Mutating a minibinder against a Schleiferiaceae peroxiredoxin

The starting design is a helical minibinder of 67 residues that rests its first helix, third helix and C-terminal loop against a thioredoxin-dependent peroxiredoxin from Schleiferiaceae. All structures here are computed, so every effect on binding is a prediction rather than a measurement.

Target sequence: MLNIGTDAPEFKCINQKGKTIQLSDFVGKKIVVLYFYPKDFTPGCTVQACSFRDEYEQFMEYGAEVIGISADSEESHKKFAGNYSLPFHLCSDPDGTIRKSYKVPVGFLSIFFSRITYIIGLDGKIAWAYKSNLAPASHVSEALKIVEELQLRNFQ

Starting binder sequence: SPPLTEEEREAALRYVRSVWAFVRRKRGATREIRAREEAVLEAVRRARTVAEVMRALLIDPGDLLRQ

Predicted structure:
């Protein structure tokens, strides 16, 4: 897992709408909640995504964007986002290049339990990192607390 | 398929309970929802191999989470 205070690795990927997303598009503009999940259409990942959906307006009010990363294809992400009405970006990392640059390991039982969320501040540095393989929705509640705190600091 | 360890079983049970806690929060603890959760928990309890527990962990409550 990357250390707090290090520069967040640059990434470039295609979202579920065929749009290219880069970390540098957000640096200086938005806090980025970058979460890594194992696989579309699995129970934990569905719960996590739906939990982020339910809180998405609050993330936006705090000046944050949400980006989900998995090895699933653009087409799978399109179906996943459409089926659950996911309003944030799902970024395709089919060769695991982004996951590896963020030091996200393959989890227990392979595809079900590798679950890490990073928060990247406006300065492009890792402000926070959270790992919980067994509590998918907790990633959202914990991220929201940190994003609110960062937003208050940036107000100064 | 490798034998399922008790540590793996306990982790799978916690995962299932966490998933279905979210479902209960969103939809309520109806008789149907409690029965579906218990069926998944029982499949995990009875699993003898990693492959068997993986099949149980793929039982997705997603039909209950669509908007």
């Amino acid at each position: 897992m990357l250390n707090i205070g290090t520069d967040a690795p640059e990434f470039k990927c295609i979202n579920q709408k065929g749009k290219t997303i880069q970390l540098s598009d957000f640096v200086g503009k938005k806090i980025v909640v970058l979460y890594f999940y194992p696989k579309d259409f699995t129970p934990g990942c569905t719960v996590q995504a739906c939990s982020f959906r339910d809180e998405y307006e609050q993330f936006m009010e705090y000046g944050a964007e949400v980006i989900g990363i998995s090895a699933d294809s653009e087409e799978s992400h399109k179906k996943f986002a459409g089926n659950y009405s996911l309003p944030f970006h799902l970024c395709s990392d089919p060769d695991g290049t982004i996951r590896k640059s963020y030091k996200v390991p393959v989890g227990f039982l392979s595809i079900f339990f590798s679950r890490i969320t990073y928060i990247i501040g406006l300065d492009g540095k890792i402000a926070w990192a959270y790992k919980s393989n067994l509590a998918p929705a907790s990633h959202v509640s914990e991220a929201l607390k940190i994003v609110e705190e960062l937003q208050l600091r940036n107000f100064q | 398929s490798p034998p399922l360890t008790e540590e793996e079983r306990e982790a799978a049970l916690r995962y299932v309970r966490s998933v279905w806690a979210f479902v209960r929060r969103k939809r309520g603890a109806t008789r149907e929802i409690r029965a579906r959760e218990e069926a998944v928990l029982e499949a995990v309890r009875r699993a003898r191999t990693v492959a068997e527990v993986m099949r149980a962990l793929l039982i997705d409550p997603g039909d209950l989470l669509r908007q």

Along the binder's first helix, Tyr15, Val19 and Phe22 cover a largely nonpolar target surface made by Pro43, Gly44, Val47, Cys50 and Ser51, while binder Lys26 forms a salt bridge with target Asp54. The third helix meets a target loop around Phe112, and the binder's tail runs past target Pro43 toward Arg53 and Tyr84. This design is the current lead until another ranks higher. Each new design is built on the current lead and compared with it.

The first design, p.Phe22Ser, is predicted to weaken binding. The binder's phenyl ring spans target Val47, Cys50 and Ser51, whereas serine reaches only Val47. A small polar side chain probably leaves too much of this helical surface uncovered.

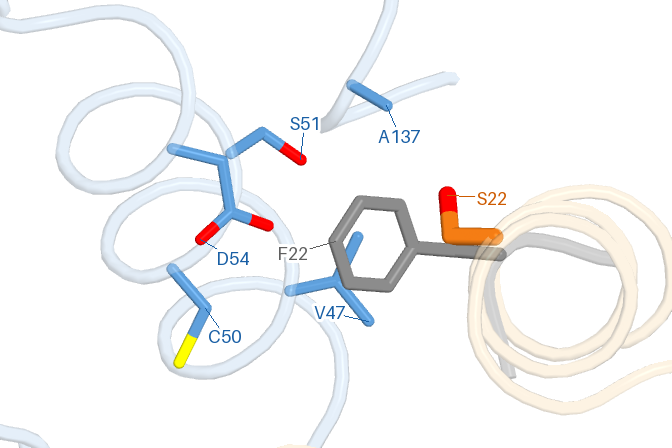
Binder p.Phe22Ser beside target Val47, Cys50 and Ser51, with the old side chain gray, the new one orange and target residues blue. Dashes in these pictures mark polar contacts in a single prediction; the discussion ignores those that don't recur across predictions.

The pair p.Phe22Tyr + p.Ile59Ala ranks lower. Tyrosine keeps target Val47 and Ser51, trades Cys50 for Ala137 and hydrogen bonds to Asp54. Binder position 59, in the tail, only grazes target Pro43 with either side chain. This design alone cannot separate the two effects.

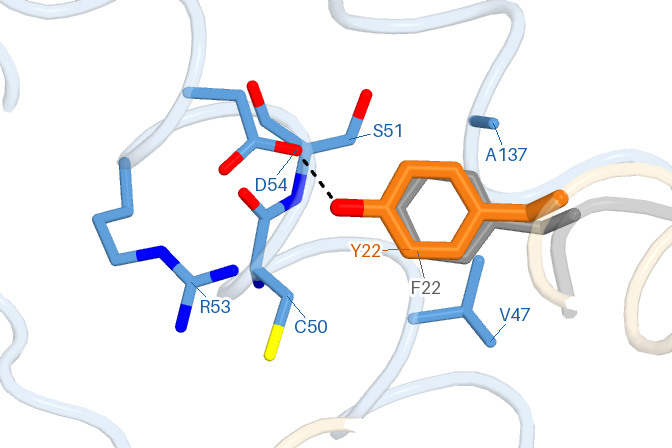
Binder p.Phe22Tyr with target Val47, Ser51, Asp54 and Ala137.

On its own, p.Phe22Tyr leaves predicted affinity about the same. The ring still covers target Val47, Cys50 and Ser51, and its hydroxyl bonds to Asp54 and the Cys50 backbone. Such hydrogen bonds may only repay the cost of taking a hydroxyl out of water. The comparison suggests that p.Ile59Ala contributes to the preceding loss, although its contacts do not show why.

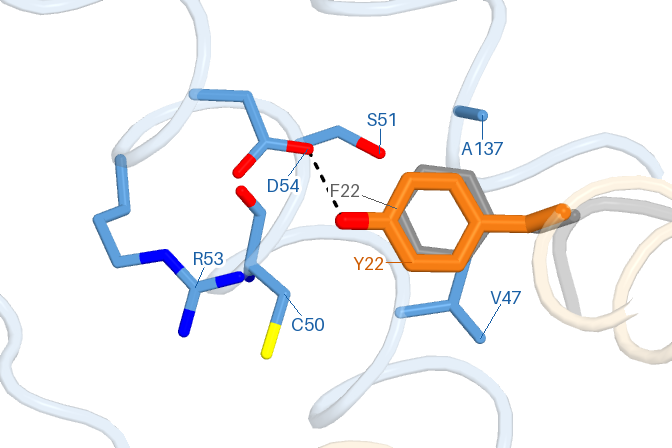
Binder p.Phe22Tyr with target Val47, Cys50, Ser51 and Asp54.

Combining p.Arg14Leu + p.Pro61Ser gives a predicted loss. On the first helix, leucine touches target Leu134 as arginine does. In the tail, serine gives up most of proline's contact with target Pro43, and binder Asp60 also leaves that residue. Removing a rigid proline may loosen the tail, but neither mutation is isolated.

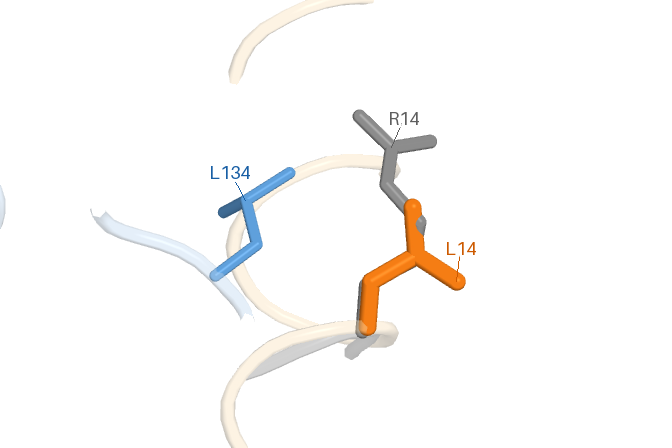
Binder p.Arg14Leu next to target Leu134.

With p.Val19Leu, predicted affinity increases, and this design becomes the current lead. Valine, on the first helix, touches target Pro43 and Val47. Leucine keeps both and extends to Gly44 and Pro136, plausibly filling the nonpolar space better. Contacts also shift elsewhere, with binder Glu8 gaining a hydrogen bond to target Ser110 and contact with Ile111, so the benefit may not be purely local.

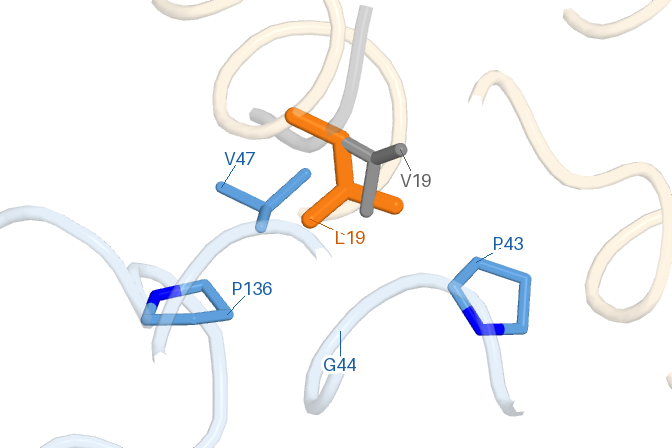
Binder p.Val19Leu among target Pro43, Gly44, Val47 and Pro136.

Next, p.Ala12Gly + p.Met54Lys brings a predicted gain, and both mutations join Leu19 in the current lead. On the third helix, lysine retains methionine's contact with target Ile111 and adds a hydrogen bond to the Ser110 backbone. Its long hydrocarbon stem and charged tip seem suited to a loop offering both nonpolar side chains and backbone oxygens. Binder position 12 makes little contact before or after, though neighboring Ala11 now meets target Phe112. Either mutation, or both, could be responsible.

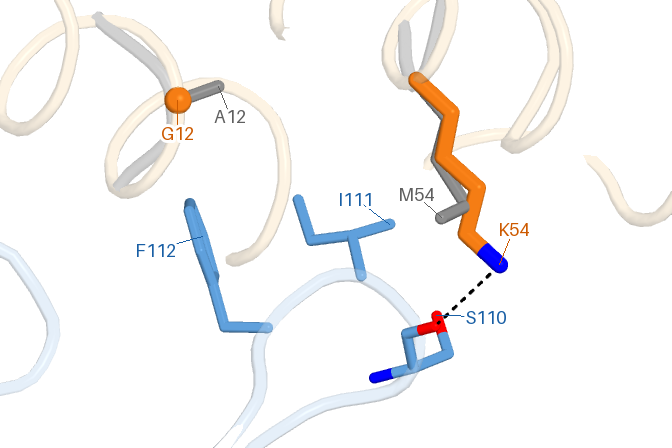
Binder p.Ala12Gly + p.Met54Lys with target Ser110, Ile111 and Phe112.

The design p.Ser18Asp + p.Asp60Met ranks far lower. Aspartate at 18 keeps serine's contact with target Ala135, placing a charge beside a nonpolar residue. Methionine at 60 spreads beyond target Pro43 to Phe41, Thr42 and Thr46, while binder Leu19 loses target Gly44 and Pro136. The new charge or the added bulk may unsettle the fit.

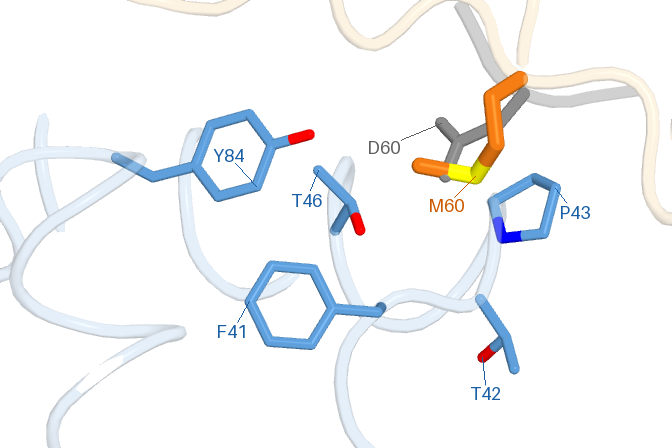
Binder p.Asp60Met near target Phe41, Thr42, Pro43 and Thr46.

At the same tail position, p.Asp60Ser is predicted to strengthen binding and is carried into the current lead. Both side chains lie against target Pro43, and binder Pro61 loses its contact there, so added packing is not the explanation. One possibility is that a small neutral residue is easier than a carboxylate to shield from water at this spot.

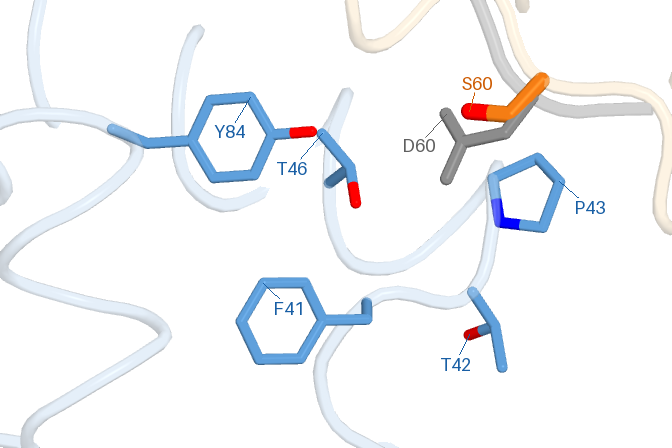
Binder p.Asp60Ser near target Thr42, Pro43 and Thr46.

Back on the first helix, p.Arg14Met ranks about level, and arginine stays. Both residues lean on target Leu134, which suggests that the nonpolar stem matters more here than the charge.

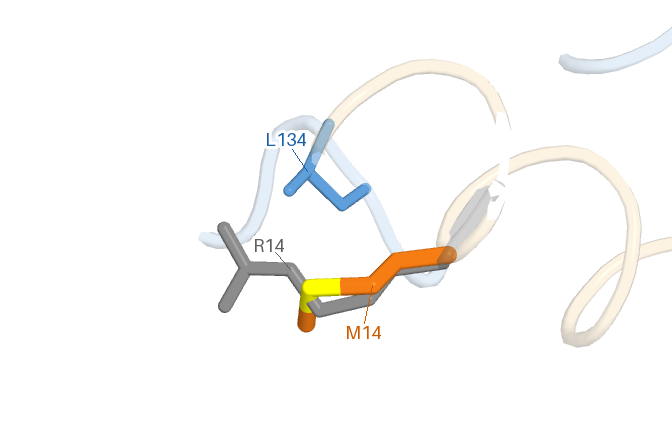
Binder p.Arg14Met next to target Leu134.

Predicted binding is essentially unchanged by p.Leu19Ile, which is not kept. Isoleucine holds target Pro43, Val47 and Pro136 but loses Gly44. Small adjustments may compensate, including a hydrogen bond from binder Ser18 to the backbone of target Leu134.

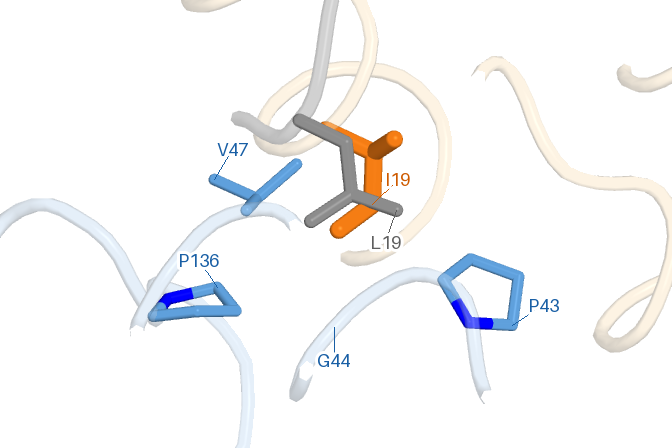
Binder p.Leu19Ile among target Pro43, Gly44, Val47 and Pro136.

Near the end of the tail, p.Arg66Leu yields neither a predicted gain nor a loss. Arginine hydrogen bonds to target Asn83 and rests against Tyr84, while leucine simply touches both. The hydrogen bond appears replaceable, and the current lead stands.

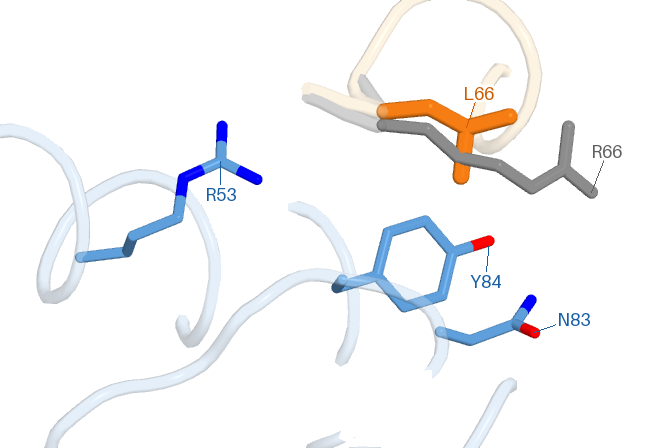
Binder p.Arg66Leu with target Arg53, Asn83 and Tyr84.

With p.Leu19Asp, predicted affinity decreases sharply. Of leucine's contacts with target Pro43, Gly44, Val47 and Pro136, only Val47 remains. Aspartate probably pays twice, by filling less space and by bringing a charge into nonpolar surroundings that cannot replace the water it sheds.

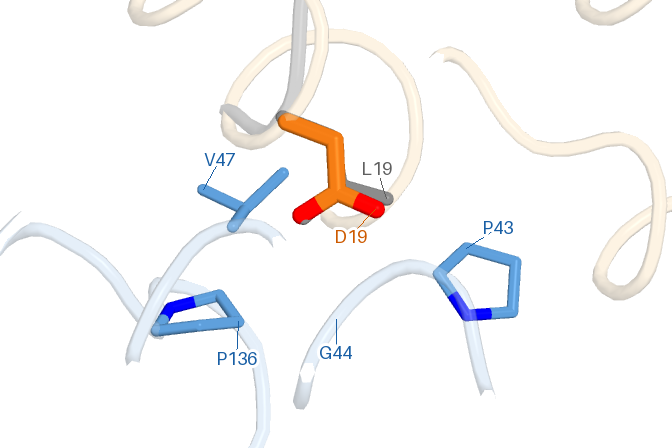
Binder p.Leu19Asp among target Pro43, Gly44, Val47 and Pro136.

The reversion p.Leu19Val ranks about the same as the current lead, so leucine remains. Valine again touches only target Pro43 and Val47, but binder Ser18, Leu58 and Pro61 pick up contacts with target Leu134, Thr42 and Pro43, respectively. Leucine's earlier advantage thus seems to depend on the rest of the binder, which has since changed at positions 12, 54 and 60.

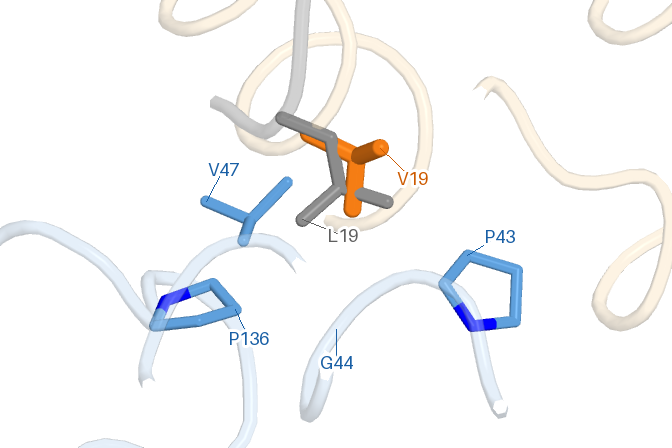
Binder p.Leu19Val among target Pro43, Gly44, Val47 and Pro136.

In the tail, p.Leu65Met produces a predicted loss. The backbone hydrogen bond to target Arg53 survives, as does contact with Cys50, but the side chain leaves Val47 for Thr46 and Tyr84. Binder Phe22 also loses target Cys50. Branched leucine may fit alongside that ring better than the longer, more flexible methionine.

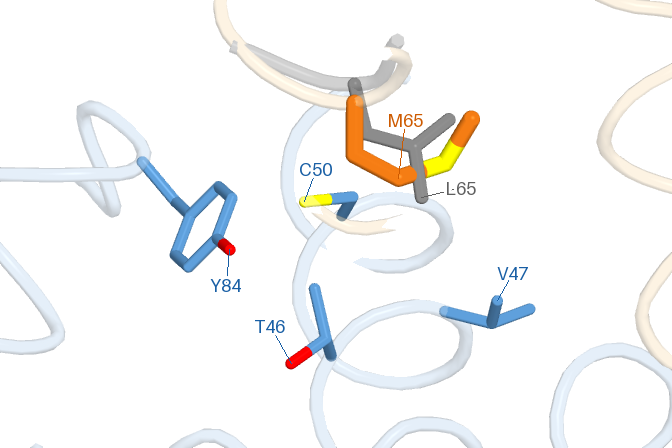
Binder p.Leu65Met with target Thr46, Val47, Cys50 and Tyr84.

On the third helix, p.Val53Thr makes little difference to predicted affinity and is not adopted. Threonine has nearly the shape of valine and keeps its contact with target Ile111. New contacts from binder Glu8 and Val50 to target Ser110 bring no evident benefit.

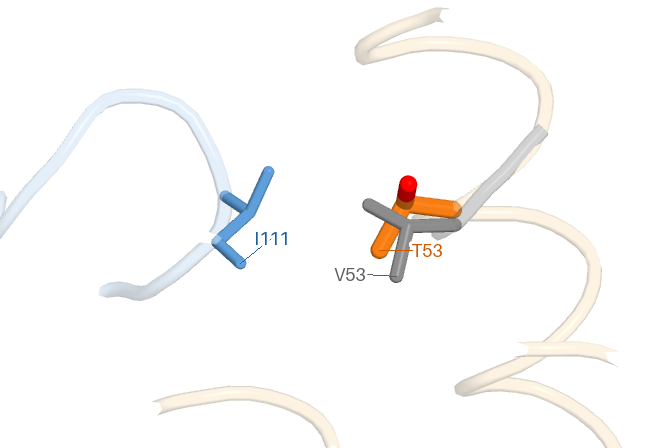
Binder p.Val53Thr beside target Ile111.

At the binder's C terminus, p.Gln67Ile leaves the ranking, and the current lead, as they are. Isoleucine keeps glutamine's contact with target Arg53 and adds Ser85. Chain ends are often mobile, which may limit the value of extra contact.

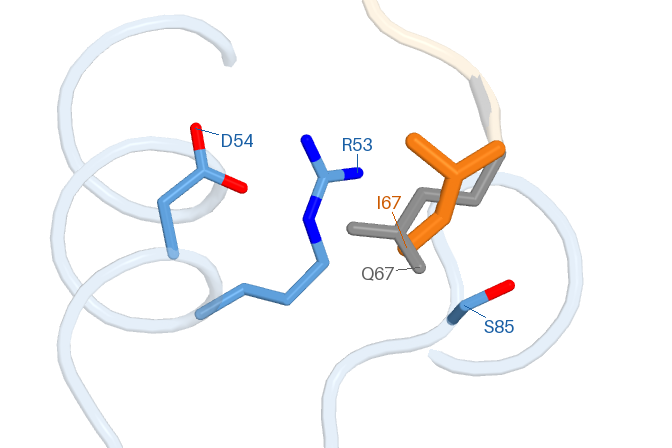
Binder p.Gln67Ile near target Arg53, Asp54 and Ser85.

The mutation p.Val50Ile is predicted to be roughly neutral, and valine is retained. Either side chain on the third helix meets target Ile111, and the extra carbon finds no new partner.

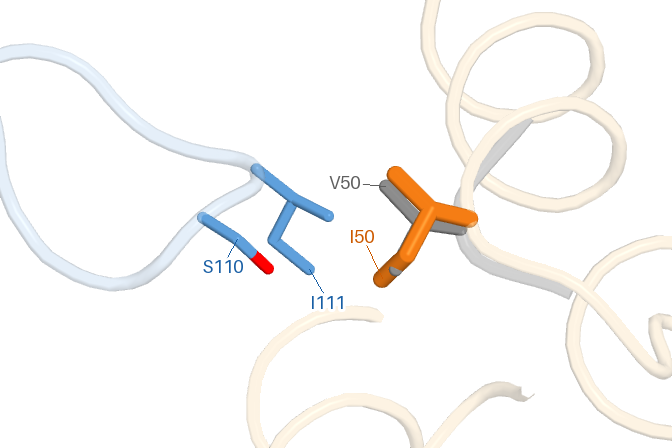
Binder p.Val50Ile beside target Ser110 and Ile111.

On the first helix, p.Tyr15Met is predicted to weaken binding. Tyrosine lies against target Gly44, Phe112 and Leu134 and hydrogen bonds to the Gly44 backbone. Methionine keeps Phe112 and Leu134 and reaches Pro136, but loses Gly44 altogether. The site probably favors a rigid ring that holds a hydroxyl in place, though this mutation removes both features at once.

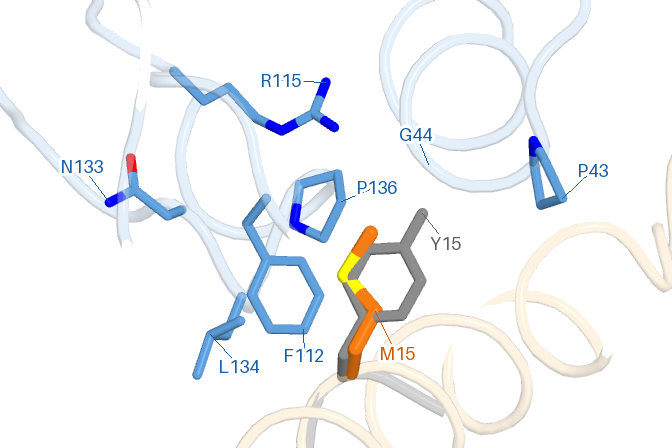
Binder p.Tyr15Met among target Gly44, Phe112, Leu134 and Pro136.

With p.Leu58Met, predicted affinity holds about steady, and the mutation is not taken up. Leucine, on the third helix, only brushes target Pro43, whereas methionine settles against Thr42 and Pro43. The cost of ordering a flexible side chain may offset that contact.

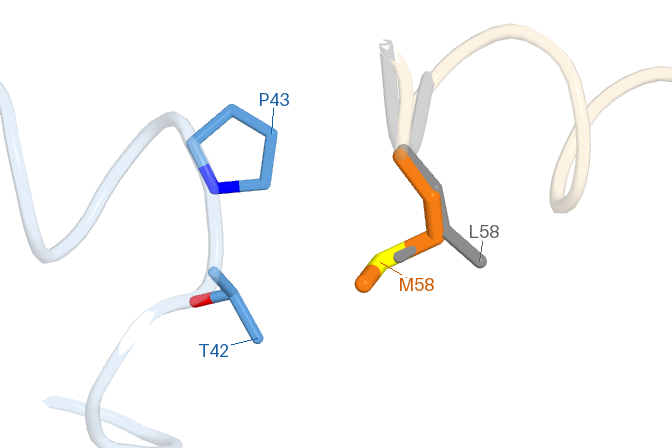
Binder p.Leu58Met beside target Thr42 and Pro43.

The best design overall carries p.Ala12Gly + p.Val19Leu + p.Met54Lys + p.Asp60Ser. It ranks far higher than the starting design, and its interface is predicted with confidence.

Final binder sequence: SPPLTEEEREAGLRYVRSLWAFVRRKRGATREIRAREEAVLEAVRRARTVAEVKRALLISPGDLLRQ

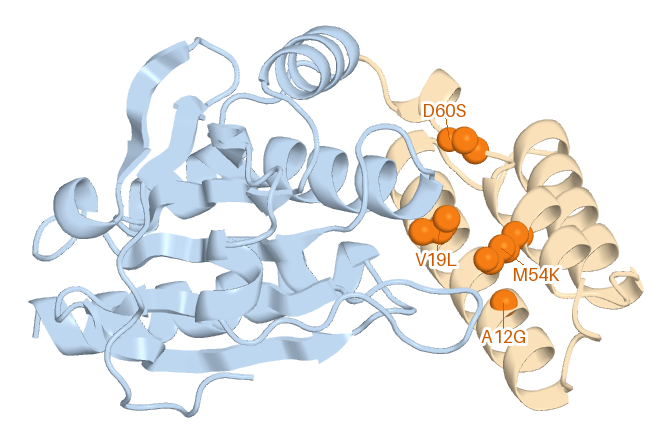
The whole final complex, with the target pale blue, the binder pale orange and side chains that differ from the start as orange spheres.

For this target, the predictions favor a largely nonpolar core built on binder positions 15, 19, 22 and 65. Position 15 does better with tyrosine, which bonds to the backbone of target Gly44, than with methionine. Position 19 needs an aliphatic side chain against target Pro43 and Val47, with leucine, isoleucine and valine comparable in the final background. Position 22 suits phenylalanine or tyrosine over target Val47, Cys50 and Ser51, with leucine at 65 sharing that surface.

Around the core, the predictions favor serine over aspartate at binder position 60, and Lys54 together with Gly12 by the target loop from Ser110 to Phe112. The salt bridge from binder Lys26 to target Asp54 persists but is untested, while binder positions 14, 50, 53, 58, 66 and 67 accept the single mutations tried without predicted benefit. The changes to avoid are aspartate at 19, serine at 22, methionine at 15 or 65, and the pairs p.Ser18Asp + p.Asp60Met, p.Arg14Leu + p.Pro61Ser and p.Phe22Tyr + p.Ile59Ala.